# Tuning a nanobody against a bacterial copper chaperone

The surface covered by this nanobody spans a helix and the neighbouring strand of a bacterial copper chaperone. It mixes nonpolar side chains with polar and positively charged ones. Outcomes and structures here all come from computation, not experiment, so every statement about binding is a prediction.

Target sequence: MEKIELKISGMSCSHCVMALTKELGRISGIKILNVEIGKAVIETNNPEGKNEEIKKAVEEAGFFLK

Starting nanobody: QVKLEESGGGLVQAGRSLRLSCAASEHISSFIAMGWFRQAPGKERESVAVIIIRYGRTSYADSVKGRFTISRDNAKKTLYLQMNSLKPEDTAVYYCAALYRRDGVYESWGQGTQVTVSS

Backbone model:
Amino acid sequence: MEKIELKISGMSCSHCVMALTKELGRISGIKILNVEIGKAVIETNNPEGKNEEIKKAVEEAGFFLK
Amino acid sequence: QVKLEESGGGLVQAGRSLRLSCAASEHISSFIAMGWFRQAPGKERESVAVIIIRYGRTSYADSVKGRFTISRDNAKKTLYLQMNSLKPEDTAVYYCAALYRRDGVYESWGQGTQVTVSS
Repeated sequence: MEKIELKISGMSCSHCVMALTKELGRISGIKILNVEIGKAVIETNNPEGKNEEIKKAVEEAGFFLK
Repeated sequence: QVKLEESGGGLVQAGRSLRLSCAASEHISSFIAMGWFRQAPGKERESVAVIIIRYGRTSYADSVKGRFTISRDNAKKTLYLQMNSLKPEDTAVYYCAALYRRDGVYESWGQGTQVTVSS
């Protein structure tokens, strides 16, 4: 299991944390450890295999992965 | 579907404290996240505090940092919001929300509880 820190831009809205958490929660095979303005921490066995799904989840929430 | 019921709202003087409770219809330990939201008259609903249930990590709106504390008691299936140093601008209907996993990700909301802070 590897912890991945995601740095995220565009998180200025009052619902951003829950919105991002919801979209990240749709990804199978990851654990969400923390979500806050500008940052999320997740855990997975397959970090390289999840990169595209993570990017898409961040974008679906309305934000951008740095 | 998970049902959520808020309680603990009321009328309180500025500077005083209030604790909100949110009772869930089932165990919360496996939920992804829970949170408190509020909506004042004429304003959009806004996030107040969110907790990642399994790991206990919390996030707060800037306007409540240092004054409000989110917590949970898994044995009681309950989420709390401790609100200290209340201000008139904290007046709102407060909602509890939960994110949980089944065959997909689901979101449940309570009906809300009114908090009114007088000068």

Residues are numbered sequentially along each chain, not by an antibody scheme. Initially, the nanobody's CDR3 loop lies along the target helix from Met18 to Arg26. CDR2 reaches the target's Val17 and the strand from Lys31 to Asn34, while framework residues Phe37 and Arg45 meet the target's His15.

Each round mutates the parent, meaning the best design so far, and compares the result with it.

## Round 1: leucine 99 to alanine

Changing leucine 99 to alanine in CDR3 ranks far worse. The parent's leucine rests against Met18, Thr21 and Lys22 on the target helix, whereas the mutant has no reliable predicted placement. Alanine's methyl group is probably too short to supply the same fit. The starting design remains the parent.

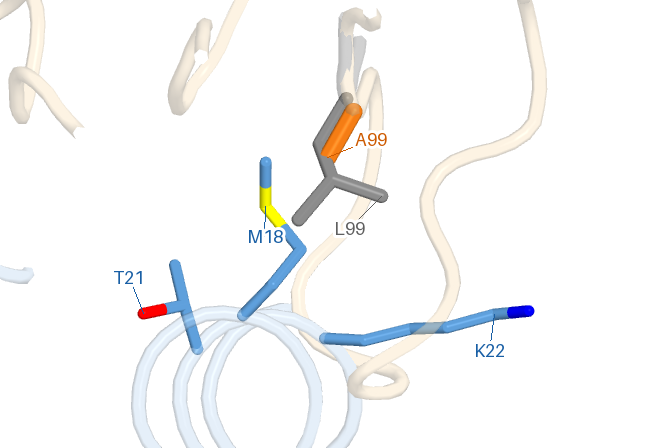
Leucine 99 to alanine, overlaid on the parent's pose, with the old side chain gray, the new one orange and target Met18, Thr21 and Lys22 blue. The close-ups each come from a single predicted structure, whose polar contacts are dashed; the description keeps to bonds found in a majority of the models.

## Round 2: serine 59 to glycine

With serine 59 mutated to glycine, the design ranks much worse. This CDR2 serine touches the target's Val17, and without it no convincing complex emerges. Glycine removes the side chain and frees the backbone, either of which could disturb the local fit. Ser59 stays.

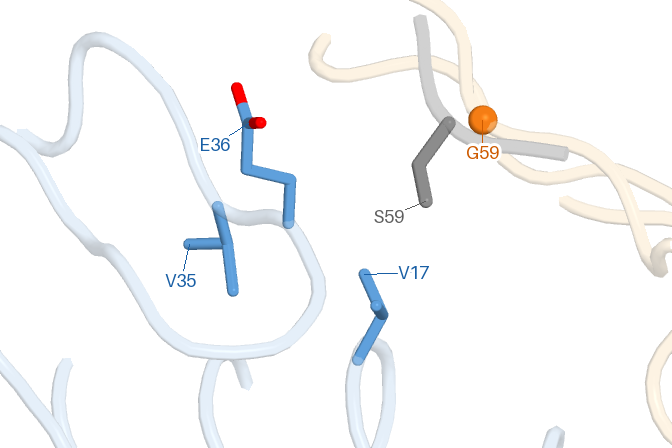
Serine 59 to glycine, shown with target Val17, Val35 and Glu36.

## Round 3: leucine 99 to aspartate

Leucine 99 to aspartate also ranks far below the parent, and its position on the target is uncertain. A carboxylate might seem a good partner for the target's Lys22, but leucine also covers Met18 and Thr21. Burying a charge there would probably be costly, as would losing leucine's nonpolar surface. The mutation is dropped.

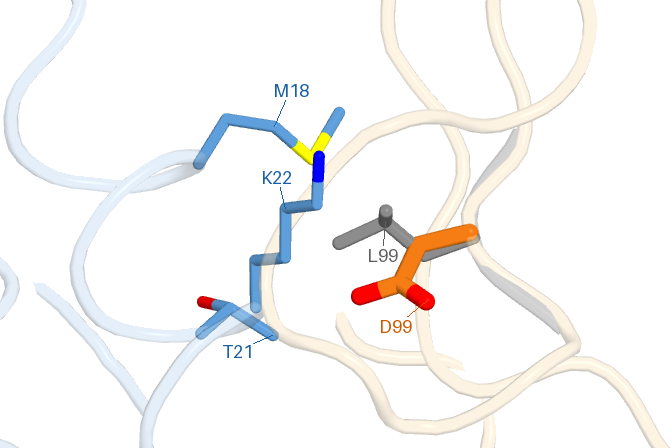
Leucine 99 to aspartate, superimposed on the parent's pose beside target Met18, Thr21 and Lys22.

## Round 4: tyrosine 55 to arginine

Mutating tyrosine 55 to arginine in CDR2 ranks better. The tyrosine lies against the target's Ile32 and Leu33. Arginine keeps the Leu33 contact and forms a salt bridge with the target's Glu43, although it also approaches the like-charged Lys3. Nearby, the nanobody's Ile52 gains contact with target Val35, and its Arg54 with target Lys31.

Arginine's long chain can lie against a nonpolar residue while its tip reaches an acid, which may explain the improvement. This design becomes the parent.

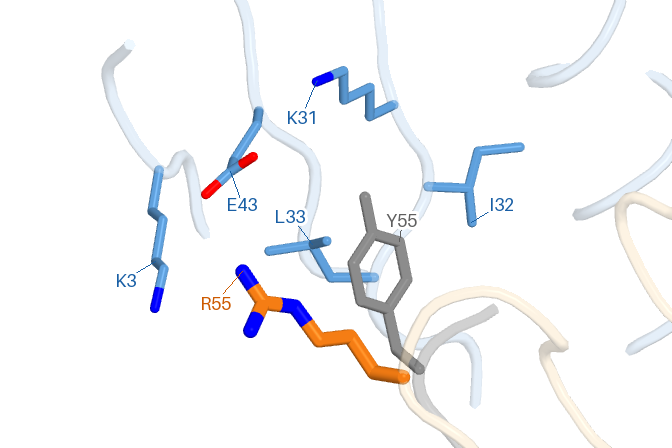
Tyrosine 55 to arginine, with target Lys3, Lys31, Ile32, Leu33 and Glu43.

## Round 5: isoleucine 52 to glycine

The design ranks far worse when isoleucine 52 becomes glycine. In the parent, this CDR2 side chain sits against the target strand at Ile32, Leu33, Asn34 and Val35. The mutant cannot be placed reliably, presumably because glycine leaves nothing to fit that surface. The parent is unchanged.

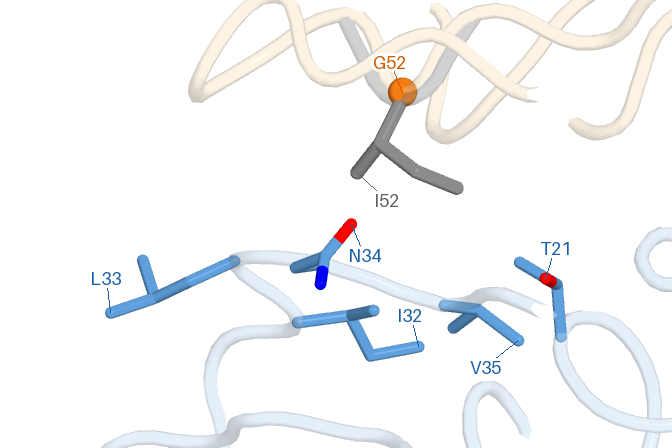
Isoleucine 52 to glycine, overlaid on the parent's pose with target Thr21 and Ile32 through Val35.

## Round 6: leucine 99 to proline

Leucine 99 to proline produces a much worse ranking and no dependable model of the complex. Proline is nonpolar, but its ring folds back onto the backbone. It probably cannot reach across the target's Met18, Thr21 and Lys22 as leucine does, and it may also distort CDR3. Leu99 is kept.

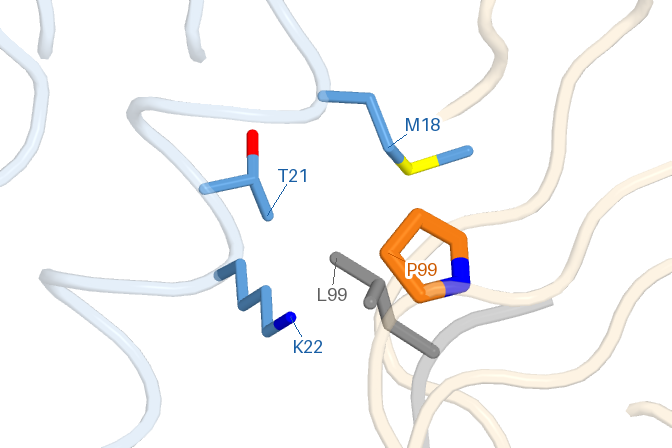
Leucine 99 to proline, laid over the parent's pose next to target Met18, Thr21 and Lys22.

## Round 7: serine 59 to arginine

Swapping serine 59 to arginine ranks far worse. In this parent, serine only grazes the target's Val17, Val35 and Glu36. Arginine could in principle pair with that glutamate, yet no trustworthy arrangement is found. Such light contacts do not explain why both glycine and arginine fare so poorly, though the site may need a small side chain. Serine remains.

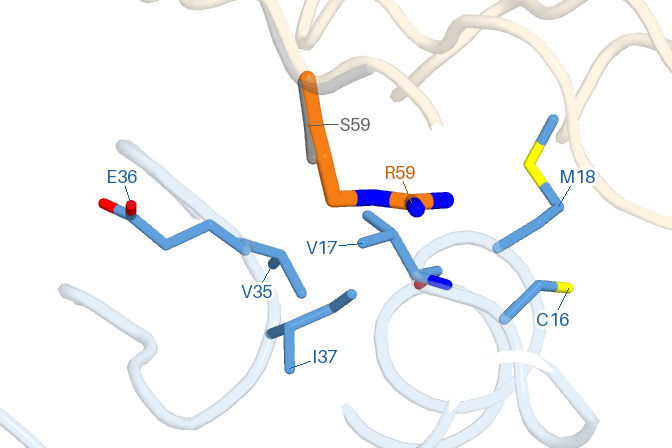
Serine 59 to arginine, superimposed on the parent's pose near target Val17, Val35 and Glu36.

## Round 8: isoleucine 52 to threonine

Isoleucine 52 to threonine leaves the design ranking far worse, with no settled position on the target. Threonine branches next to the backbone, as isoleucine does, but it is shorter and carries a hydroxyl. Branching alone appears insufficient to preserve the packing against target Ile32 through Val35. The mutation is discarded.

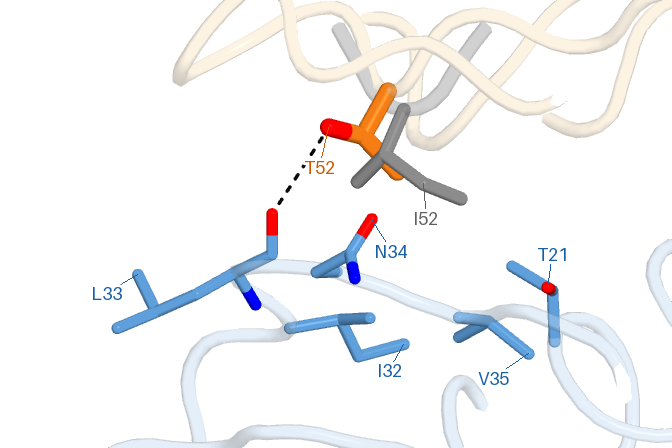
Isoleucine 52 to threonine, alongside target Thr21 and Ile32 through Val35.

## Round 9: isoleucine 52 to methionine

Changing isoleucine 52 to methionine ranks much worse too, and the predicted complex is again unreliable. Methionine is nonpolar and similar in volume, but unbranched and flexible. This suggests that the target strand from Ile32 to Val35 calls for a particular shape as well as hydrophobicity. Ile52 stays.

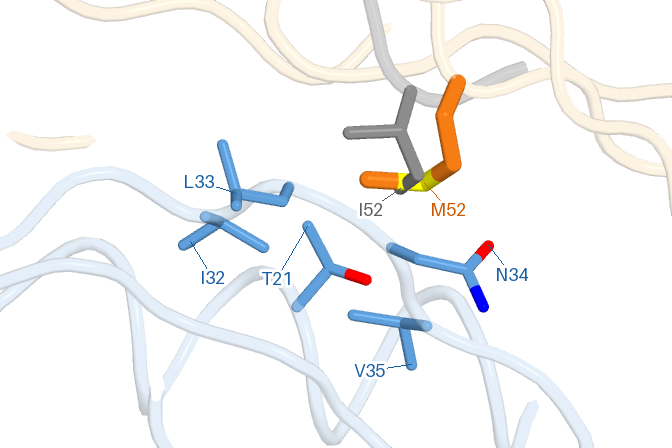
Isoleucine 52 to methionine, with target Thr21 and Ile32 through Val35.

## Round 10: arginine 54 to glutamate

With arginine 54 mutated to glutamate in CDR2, the design ranks far better. Arginine touches the target's Lys31 and Leu33, putting its positive charge close to the lysine's. Glutamate keeps the Leu33 contact and turns that repulsion into a salt bridge, the likeliest source of the gain.

Elsewhere, the nanobody's Ser47 gains a backbone hydrogen bond to target Ser14, Val50 reaches target Met18, and Val105 reaches target Lys22. The new parent carries both Glu54 and Arg55.

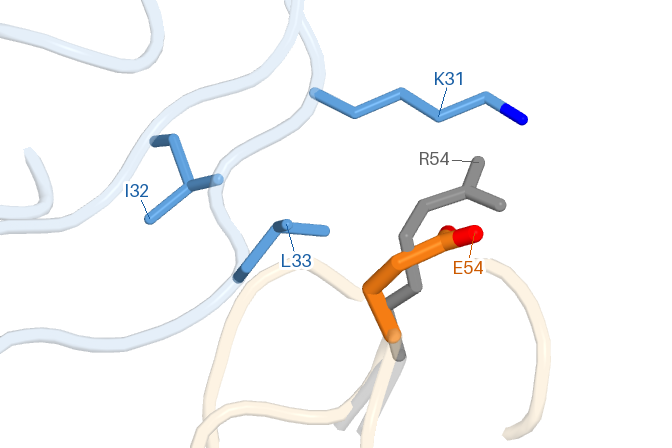
Arginine 54 to glutamate, beside target Lys31, Ile32 and Leu33.

## Round 11: valine 50 to tryptophan

Valine 50 to tryptophan, also in CDR2, ranks far worse. Like valine, tryptophan touches the target's Val17 and Met18, and it adds packing and a hydrogen bond with Thr21. The nanobody's Glu107 and Trp109 also come against Met18.

However, the hydrogen bond from Ser47 to target Ser14 disappears, as does the contact from Glu54 to target Leu33. The bulky ring may shift the whole nanobody, so added contacts need not mean a better fit. Val50 is retained.

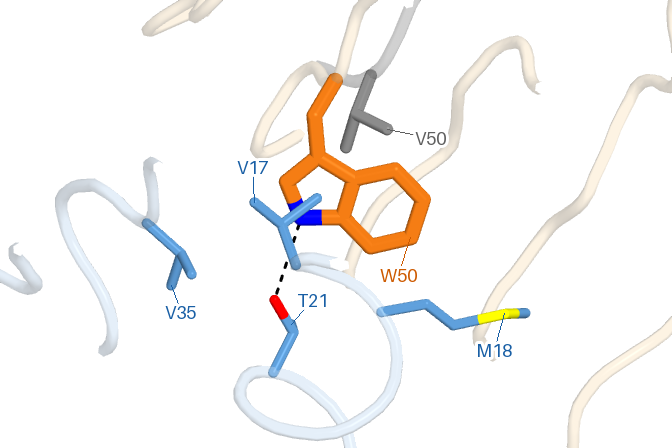
Valine 50 to tryptophan, among target Val17, Met18, Thr21 and Val35.

## Round 12: isoleucine 52 to methionine

Repeated in the parent carrying Glu54, isoleucine 52 to methionine still ranks far worse. This time the contacts can be read: methionine keeps the target's Asn34 and Val35 and reaches Thr21, but loses Ile32 and Leu33. The nanobody's own Ile32 now meets target Thr21 and Ile32, and Glu54 presses against target Lys31. These gains apparently cannot replace isoleucine's fit on the strand, and the parent stands.

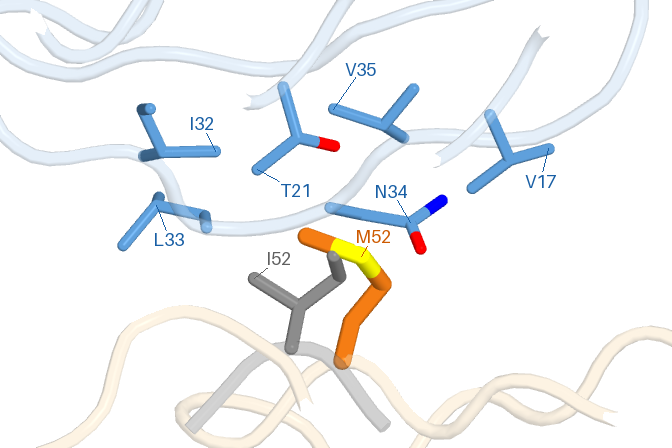
Isoleucine 52 to methionine, with target Val17, Thr21 and Ile32 through Val35.

## Round 13: isoleucine 52 to leucine

A much worse ranking follows from isoleucine 52 to leucine. Of the target stretch from Ile32 to Val35, leucine touches only Asn34. The nanobody's Arg57 gains a hydrogen bond to that asparagine, but Glu54 loses its packing on target Leu33 and Val105 leaves target Lys22. Leucine and isoleucine are isomers, so the position of the branch seems to matter. Isoleucine is kept.

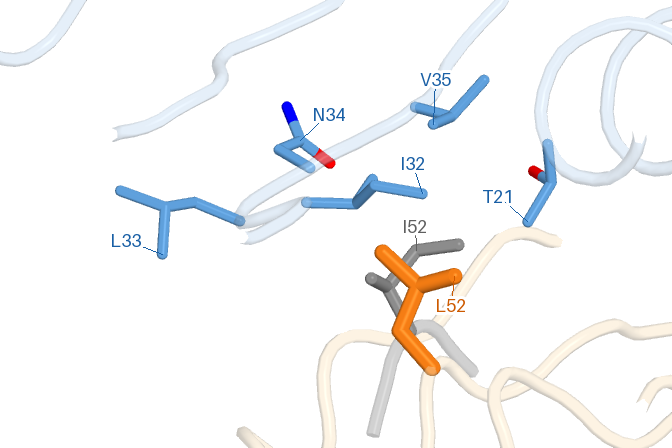
Isoleucine 52 to leucine, facing target Thr21 and Ile32 through Val35.

## Round 14: isoleucine 32 to leucine

Mutating the nanobody's isoleucine 32 to leucine in CDR1 ranks better. Both side chains merely brush the target's Thr21, Gly25 and Ile32, so the contacts do not explain the gain. A subtle change in how the loop sits is possible. Leu32 joins Glu54 and Arg55 in the parent.

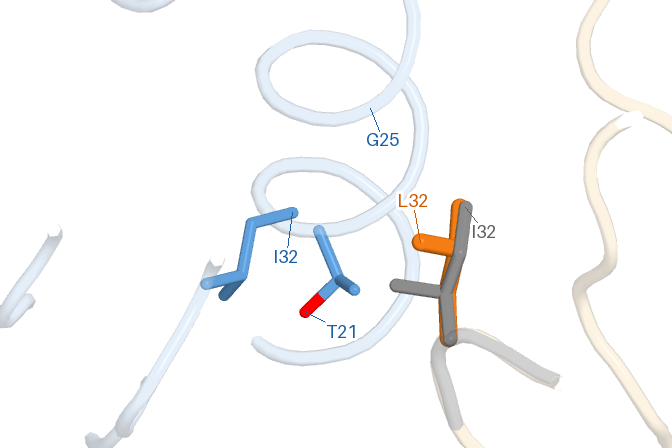
Nanobody isoleucine 32 to leucine, near target Thr21, Gly25 and Ile32.

## Round 15: valine 105 to glutamine

Valine 105 to glutamine in CDR3 ranks far below the parent. Valine nestles against the target's Lys22, Gly25 and Arg26, while glutamine makes no lasting contact with the target. Lysine and arginine have nonpolar stems, and glycine leaves the helix backbone exposed, so this patch probably suits a compact hydrophobic group. Val105 stays.

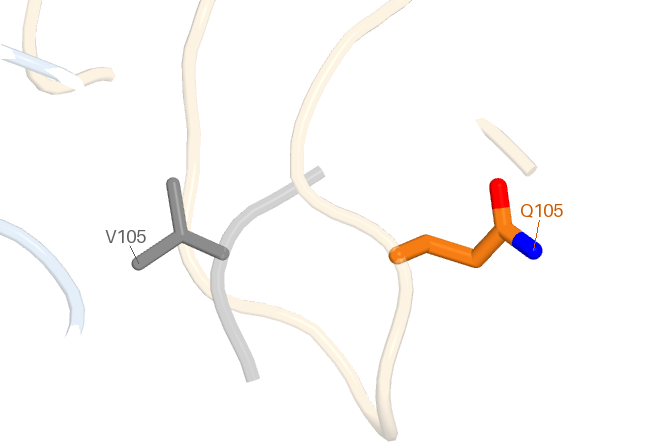
Valine 105 to glutamine, with the parent overlaid on the new pose and no target residue near enough to draw.

## Round 16: leucine 99 to histidine

Changing leucine 99 to histidine ranks far worse and yields no credible placement. Histidine has bulk, but its flat, polar ring is probably a poor substitute for leucine against the target's Met18, Thr21 and Lys22. Together with alanine, aspartate and proline, it points to a need for both reach and aliphatic character. Leu99 remains.

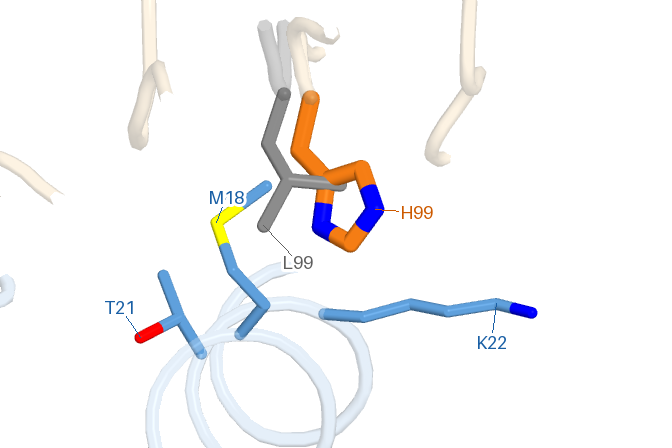
Leucine 99 to histidine, next to target Met18, Thr21 and Lys22.

## Round 17: isoleucine 52 to valine

Isoleucine 52 to valine ranks worse, though by less than the other replacements here. Valine keeps the target's Asn34 and Val35 but no longer reaches its Ile32. The nanobody's Arg55 gains a backbone hydrogen bond with target Leu33, Glu54 packs against target Lys31, and Ser47 trades its bond to target Ser14 for contact with His15.

Valine shares isoleucine's branching and nonpolar character but is one carbon shorter, which may account for the milder loss. The parent is retained.

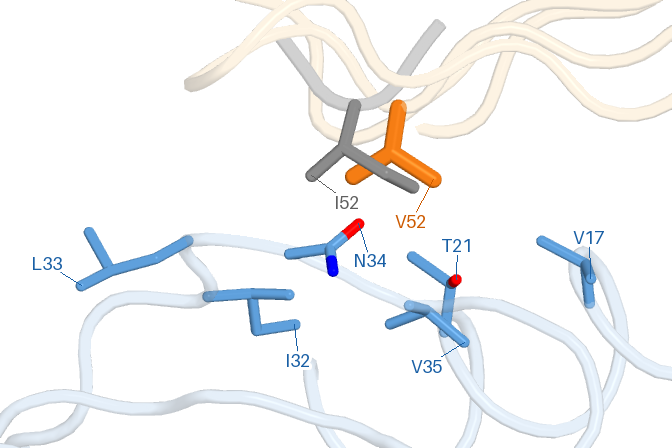
Isoleucine 52 to valine, with target Val17, Thr21 and Ile32 through Val35.

## The resulting design

The best design comes from round 14 and combines tyrosine 55 to arginine, arginine 54 to glutamate and isoleucine 32 to leucine. It ranks far better than the start, and its interface is predicted with confidence.

Final nanobody: QVKLEESGGGLVQAGRSLRLSCAASEHISSFLAMGWFRQAPGKERESVAVIIIERGRTSYADSVKGRFTISRDNAKKTLYLQMNSLKPEDTAVYYCAALYRRDGVYESWGQGTQVTVSS

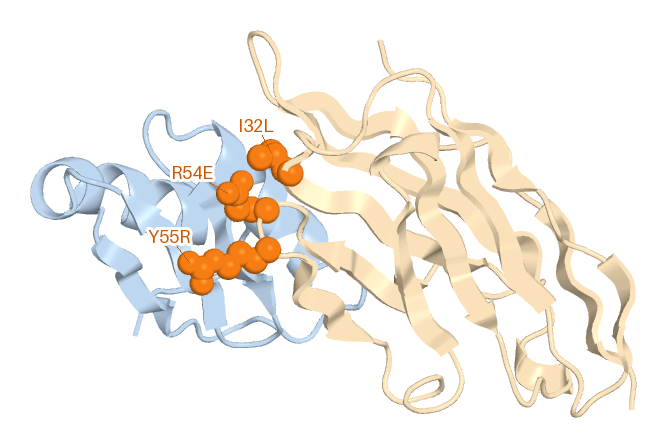
The final complex, with the target pale blue, the nanobody pale orange and the mutated side chains as orange spheres.

## What this target wants from a binder

The predictions favor closely fitting aliphatic side chains at the nanobody's main contacts. Leu99 covers target Met18, Thr21 and Lys22, and Ile52 fits target Ile32, Asn34 and Val35. Val50 meets target Val17 and Met18, while Val105 rests on target Lys22, Gly25 and Arg26.

At the edge, they favor an acid at nanobody position 54, opposite target Lys31. Arginine ranks above tyrosine at 55, although the final model shows it against target Leu33 and near Lys3, without the earlier Glu43 salt bridge. Leucine at nanobody position 32 and serine at 59 are preferred for less clear reasons. The framework contacts with target Ser14 and His15, and the salt bridge from Glu107 to target Lys22, are present but never directly tested.

The predictions argue against a positive charge facing target Lys31, a bulky ring at nanobody position 50, glutamine at 105, and glycine or arginine at 59. They also disfavor shortening, reshaping or adding polarity to Ile52 and Leu99, where every replacement tried ranks worse.